User: A tyrosine sits among the strands of this site, with aliphatic side chains and an arginine for company. The target is a PqqD family protein from Pseudomonadota, and the binder is a nanobody.

Target: MNLTDRVAIPAQVMARQVGKETVILDLASGTYFGLDPVGARIWILLSEGKTVGEICRTMLDEYEVEPAPLEKDVLSLLQTLERQGLVKIEAA

Starting nanobody: EVQLVESGGGLVQPGRSLTLSCAASGFTEGINARGWYRQAPGKQRELVAAIIHDLTGYADSVKGRFTISRDNAKNSIYLQMNSLRPEDTALYYCAAIKNSIDKEYWGQGTQVTVSS

Folding the sequences together gives this model.
Amino acid sequence: MNLTDRVAIPAQVMARQVGKETVILDLASGTYFGLDPVGARIWILLSEGKTVGEICRTMLDEYEVEPAPLEKDVLSLLQTLERQGLVKIEAA
Amino acid sequence: EVQLVESGGGLVQPGRSLTLSCAASGFTEGINARGWYRQAPGKQRELVAAIIHDLTGYADSVKGRFTISRDNAKNSIYLQMNSLRPEDTALYYCAAIKNSIDKEYWGQGTQVTVSS
């Protein structure tokens, strides 16, 4: 996974912001997945078509964290979402 | 702390309709999503319909025949099942999700049998 990669949301995946969090459902598997407020913000950014690098940069502007730990957390979340079939990582 | 009770199941002929109900009680604050699942004998449980806030979704096998709805005043969801087929025979469960604690709640199920 590279910082220039983009993230697609499969057509069978539905998501909705509820309060400060996001609830995701894969209609094919029937699996619910919840995102806390930080994860919900990442979901919004990927839904806007941002690259992985653009997501990380935006999050660095919004949160007081070191770049390396933030990038690791963003990549870890995206890998988890991809493993669950909730997103598809696309090379630039 | 959340209890879900399904009702409305029964034996019906093919082509007929049923309405399932699922009432939630207990500490229901924080429920973000609700849905209907079904499990036929020898098969895995599968999603039938879901509602998240104002968004609804359906399994391909039931699109156009089933409708999920919600009555917030009664803390209830419903499944209107039209044009029932023998392959819709299953134990139907409702589910509720509290997102902040990764908690899923399940009812005991209501049986729907579609047969001549």

How do they meet?

Reply: Every structure and outcome here comes from computation, not experiment. Numbering is sequential along each chain, with no antibody scheme. The nanobody's Ala33, Tyr37 and Ile97 gather around target Tyr32, and its Leu47 covers target Leu25, Leu27 and Gly30. Its Ile52 and Leu55 rest on target Met14 and Arg16, and its Asp54 pairs with that arginine. Each step modifies the best design so far, called the template.

User: In CDR1, Ala33 lies against target Tyr32. Weaker or stronger: the binder with Ala33→Pro?

Reply: Weaker, by prediction, and no reliable pose emerges. Proline removes a backbone NH and restricts the chain, which may distort the loop.

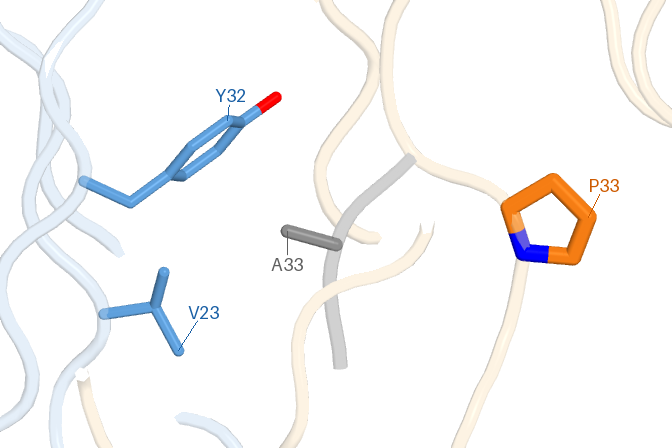
Ala33→Pro is laid onto the template's pose near target Val23 and Tyr32, with the old side chain gray, the new one orange and target residues blue. The close-ups each come from a single predicted structure, whose polar contacts are dashed; the description keeps to bonds found in a majority of the models.

User: Its neighbour Asn32 touches target Val18 and Val23. Tell me whether Asn32→Tyr leaves binding better or worse than the template's.

Reply: Far worse, as modelled, with no trustworthy placement. The ring is probably too bulky to sit beside those valines.

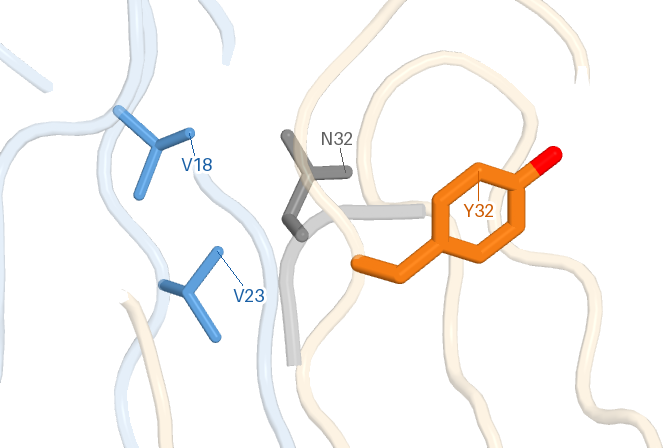
Asn32→Tyr is overlaid on the template's pose beside target Val18 and Val23.

User: In CDR2, Ile52 rests on target Met14, Arg16 and Val23. True or false: Ile52→Thr strengthens binding.

Reply: False; predicted binding gets much weaker, and the pose is uncertain. Threonine keeps the branching but is smaller and polar, so it likely covers this greasy patch poorly.

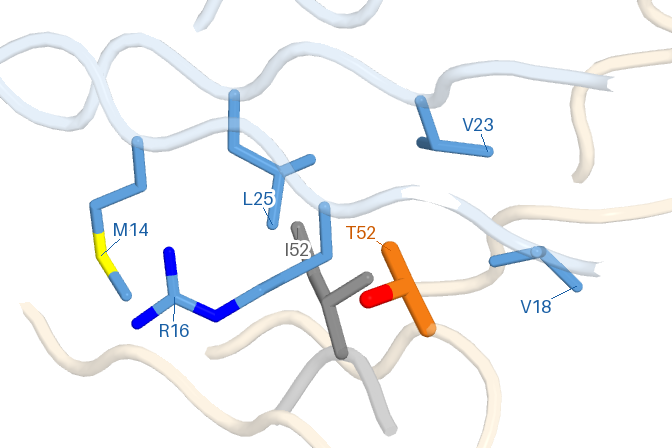
Ile52→Thr is shown with target Met14, Arg16, Val18, Val23 and Leu25.

User: His53 in CDR2 only grazes target Arg16 and Val18. Predict the outcome of His53→Glu on complex formation.

Reply: Complex formation is predicted to be favoured, and this becomes the template. Glu53 settles against both residues, and its negative charge plausibly suits the arginine, though no salt bridge appears.

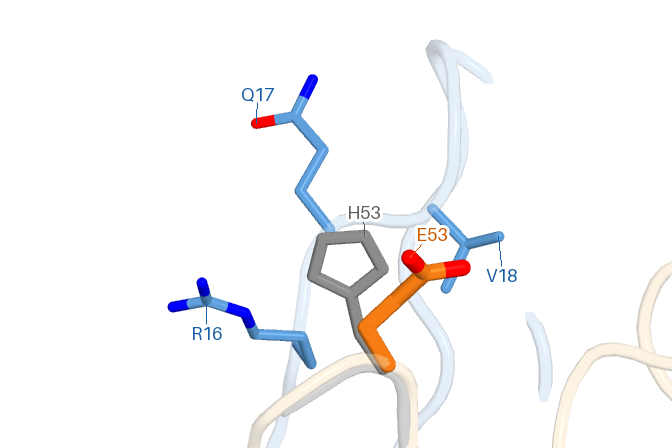
His53→Glu is shown with target Arg16, Gln17 and Val18.

User: CDR1's Arg34 brushes target Tyr32. In CDR2, Ile52 now meets target Met14, Arg16, Val23 and Tyr32, while Gly57 skims target Met14 and Leu27. With Arg34→His, Ile52→Leu and Gly57→Pro, does the nanobody hold on as well as before?

Reply: No, it is expected to hold on less well. His34 makes a backbone hydrogen bond to target Tyr32, Pro57 leans on Met14 and Leu27, and the binder's Asn99 bonds to the backbone of target Thr22 and Gly34. Leu52 gains target Leu25 but loses Met14 and Val23. That loss may outweigh the gains, but no single substitution can be blamed.

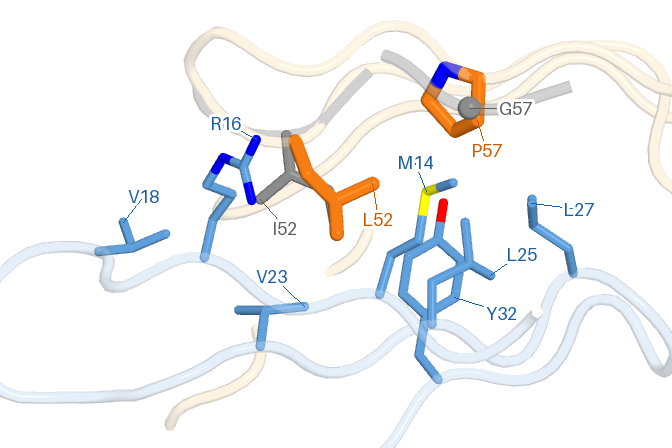
Ile52→Leu and Gly57→Pro appear among target residues including Met14, Val23, Leu25 and Leu27.

User: The binder's Asn32 touches target Val18 and Val23, its Glu53 touches Arg16 and Val18, and CDR3's Asn99 has no stable partner in the template. Weaker or stronger: the binder with Asn32→Lys, Glu53→Asp and Asn99→Val?

Reply: Stronger in the prediction, so all three carry forward. Lys32 stays on the valines, adding a salt bridge to target Glu21 and a hydrogen bond to Val18's backbone. Asp53 hardly reaches its neighbours, while Val99 sits against target Val23 and Gly34. The added nonpolar contact may help, though this step cannot divide the credit.

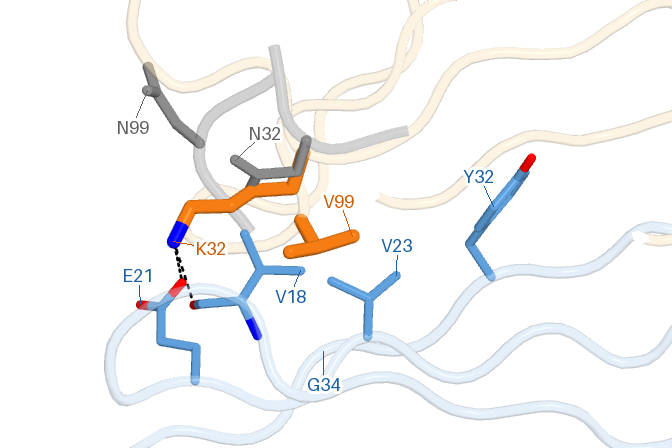
Asn32→Lys and Asn99→Val are shown with target Val18, Glu21, Val23, Tyr32 and Gly34.

User: Given Lys32's hold on target Val18, Glu21 and Val23, tell me whether Lys32→Val leaves binding better or worse.

Reply: Neither; computed binding looks about equal, and the template keeps lysine. Val32 retains the contact with both valines without the polar bonds, suggesting those bonds add little net benefit.

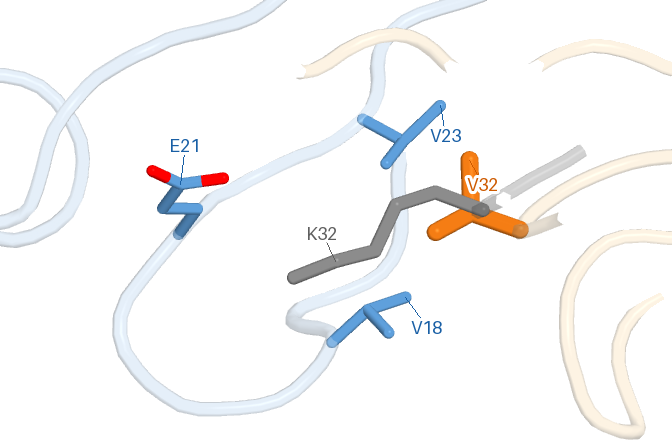
Lys32→Val is shown with target Val18, Glu21 and Val23.

User: Lys32 has those same partners, CDR1's Gly35 grazes target Tyr32, and CDR2's Leu55 lies on target Met14 and Arg16. True or false: combining Lys32→Phe, Gly35→Phe and Leu55→Arg strengthens binding.

Reply: False; modelled binding gets far weaker, with no dependable pose. The rings may crowd the interface, and Arg55 may repel target Arg16, but these effects cannot be separated.

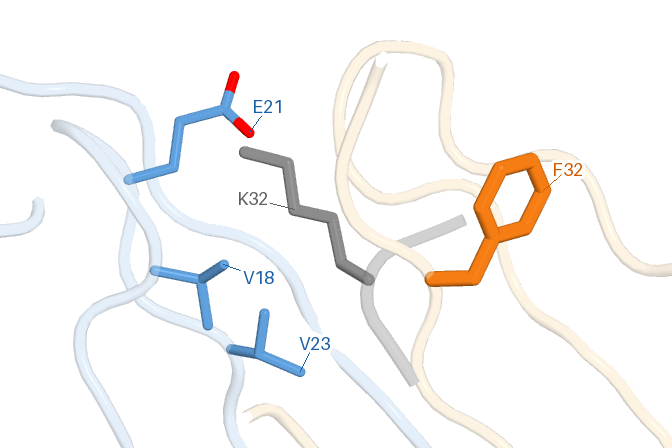
Lys32→Phe is overlaid on the template's pose near target Val18, Glu21 and Val23.

User: With Lys32 still on target Val18, Glu21 and Val23, predict the outcome of the reversion Lys32→Asn on complex formation.

Reply: It is predicted to leave complex formation essentially unaffected, so the template stands. Asn32 keeps only target Val23. The earlier joint gain therefore probably owes more to Asp53, Val99 or both.

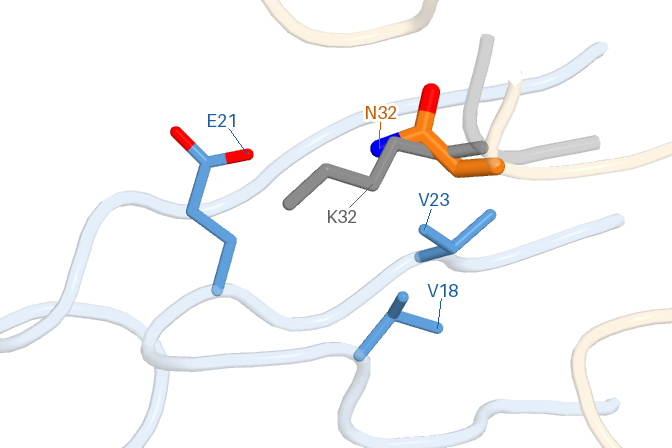
Lys32→Asn is shown with target Val18, Glu21 and Val23.

User: The binder's Gly35 skims target Tyr32, Ile52 contacts target Met14, Arg16, Val23 and Tyr32, and CDR2's Tyr58 just reaches target Leu27. Does the variant with Gly35→Ala, Ile52→Gln and Tyr58→Pro hold on as well as before?

Reply: No, its predicted hold is much poorer, and its placement is unresolved. Polar glutamine may repeat threonine's problem at position 52, though the proline or the extra methyl could also disturb the fold.

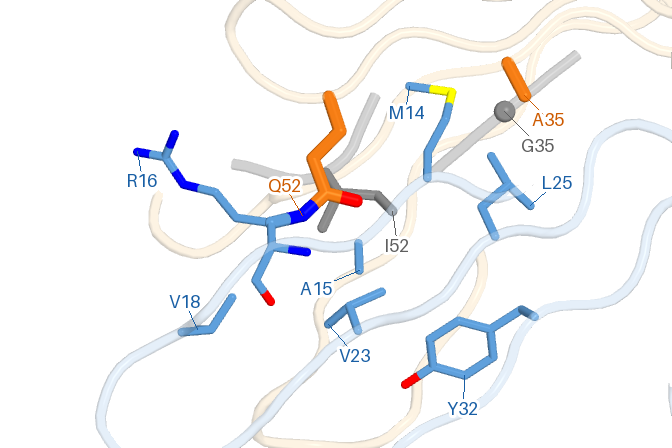
Ile52→Gln and Gly35→Ala appear among target residues including Met14, Arg16, Val23 and Tyr32.

User: The binder's Ala33 still touches target Tyr32. Weaker or stronger: the binder with Ala33→Leu?

Reply: Stronger, as computed, and Leu33 joins the template. It keeps target Tyr32 and extends to Leu25, probably filling space that alanine leaves empty. CDR3's Val99 and Asp102 now meet that tyrosine too, Asp102 with a hydrogen bond. The gain comes despite the binder's Lys32 and Tyr37 losing their hydrogen bonds to the target backbone.

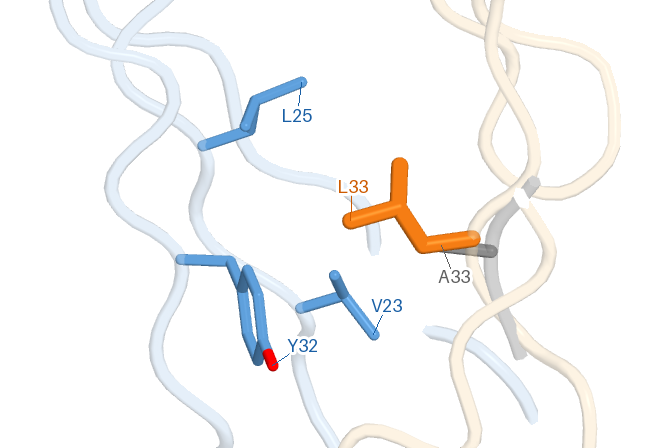
Ala33→Leu is shown with target Val23, Leu25 and Tyr32.

User: Val99 now sits on target Val23 and Tyr32. Tell me whether Val99→Trp leaves binding better or worse.

Reply: Far worse, by prediction. Trp99 merely brushes target Glu21, and the binder's Asp102 lets go of target Tyr32. The indole seems too large for the space valine occupies.

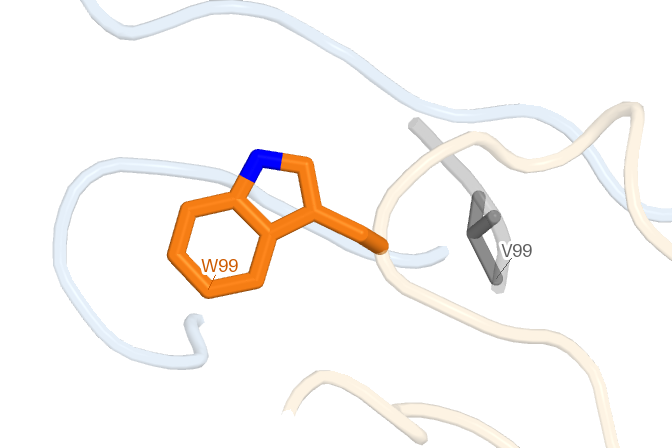
Val99→Trp is shown with the template laid onto the new pose and no target residue near enough to draw.

User: CDR2's Asp54 forms a salt bridge with target Arg16. True or false: Asp54→Pro strengthens binding.

Reply: False; binding is expected to weaken. Pro54 touches Arg16 but cannot pair with its charge, and the salt bridge that Asp53 makes to it in the current template also disappears. Lost charge and a stiffer loop may both contribute.

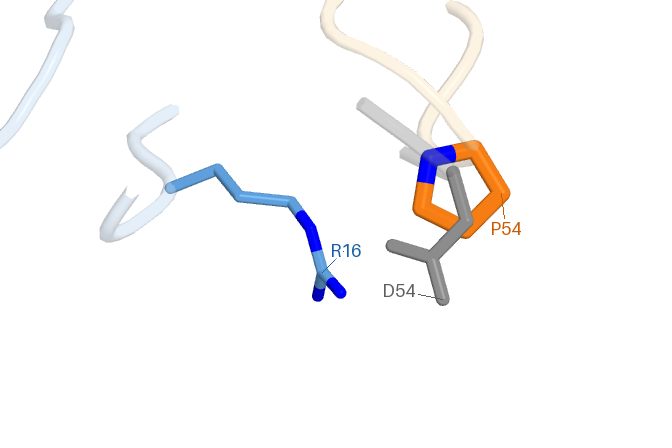
Asp54→Pro is shown with target Arg16.

User: With Leu33 in place, Lys32 touches target Val18 and Val23 and pairs with Glu21. Predict the outcome of Lys32→Asn in this setting.

Reply: Complex formation is predicted to be about the same, and lysine stays. Asn32 keeps both valines, and Val99 gains target Phe33. The bridge to Glu21 goes, as does Asp53's to Arg16, so neither looks essential.

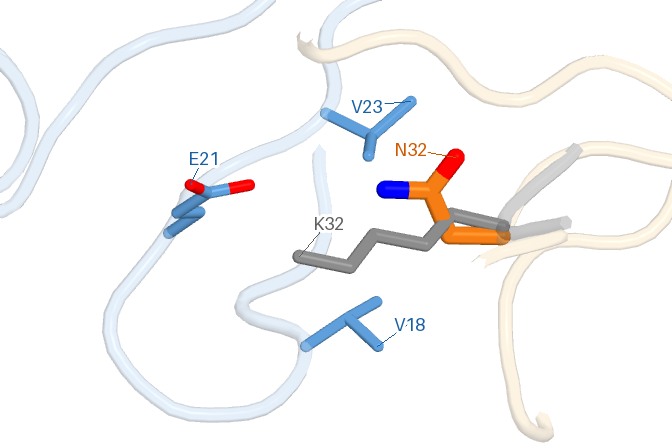
Lys32→Asn is shown beside target Val18, Glu21 and Val23.

User: The binder's Leu33 contacts target Leu25 and Tyr32. Its Ile52 and Leu55 share target Met14 and Arg16, with Ile52 also on Val23. With Leu33→Phe, Ile52→Met and Leu55→Tyr, does it hold on as well as before?

Reply: No, the modelled hold is far weaker. Phe33 keeps only Leu25, Met52 trades Arg16 for Leu25, and Tyr55 keeps leucine's partners. The binder's Tyr37 regains its bond to target Gly30, but Lys32 and Asp53 lose their salt bridges. Together, the bulkier residues may shift the binder out of a close fit.

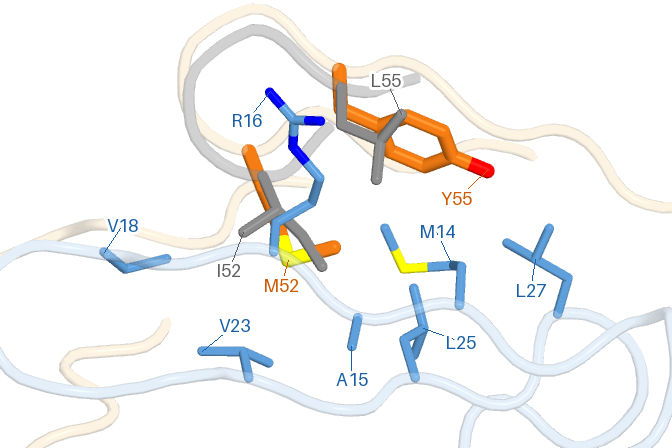
Ile52→Met and Leu55→Tyr appear among target residues including Met14, Arg16, Val23 and Leu25.

User: The template's Ile52 lies on target Met14, Arg16 and Val23. Weaker or stronger: the binder with Ile52→Glu?

Reply: Much weaker, in the prediction, with no credible pose. Even with Arg16 nearby, burying a carboxylate against methionine and valine is probably too costly.

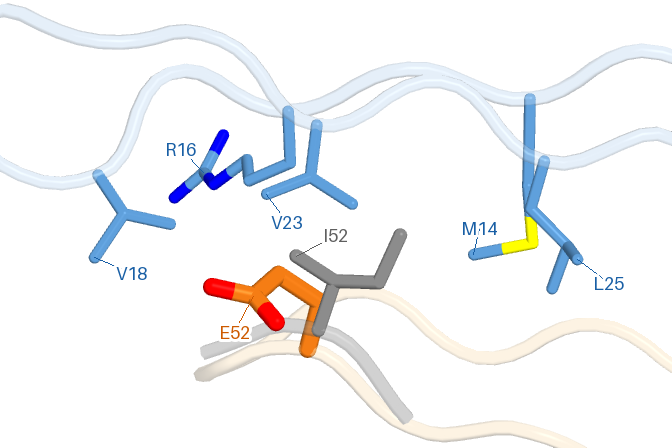
Ile52→Glu is overlaid on the template's pose near target Met14, Arg16, Val18, Val23 and Leu25.

User: Which design comes out best overall?

Reply: The one carrying Asn32→Lys, Ala33→Leu, His53→Asp and Asn99→Val. It is predicted to bind far better than the start, with a confidently modelled interface.

Its sequence: EVQLVESGGGLVQPGRSLTLSCAASGFTEGIKLRGWYRQAPGKQRELVAAIIDDLTGYADSVKGRFTISRDNAKNSIYLQMNSLRPEDTALYYCAAIKVSIDKEYWGQGTQVTVSS

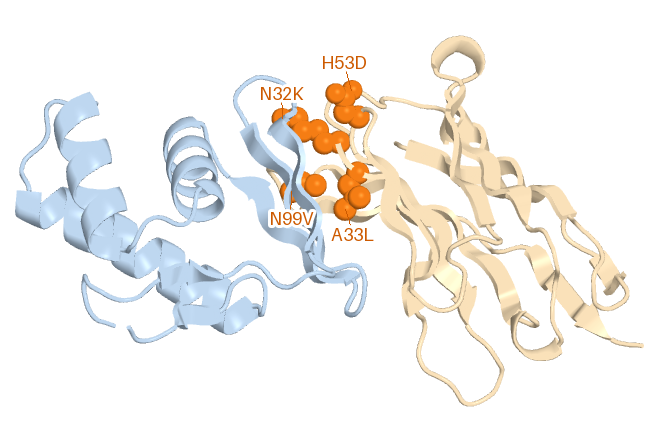
The whole complex shows the target in pale blue, the binder in pale orange and the side chains that differ from the start as orange spheres.

User: What does this target want from a binder?

Reply: The predictions favour medium-sized aliphatic side chains on the patch formed by target Met14, Val23, Leu25 and Tyr32. In the binder, that means isoleucine at 52, leucine at 33 and a compact residue such as valine at 99. Leu47, Leu55 and Ile97 extend the nonpolar contact, though none is tested alone.

Around that core they favour acidic residues at binder positions 53 and 54, facing target Arg16. The binder's Asp102 and Glu104 also hydrogen-bond to target Tyr32, but their worth is untested. Binder position 32 is tolerant, with lysine, valine and asparagine faring alike.

The predictions disfavour aromatic rings at binder position 32, tryptophan at 99, proline at 33 or 54, and polar or charged replacements for Ile52.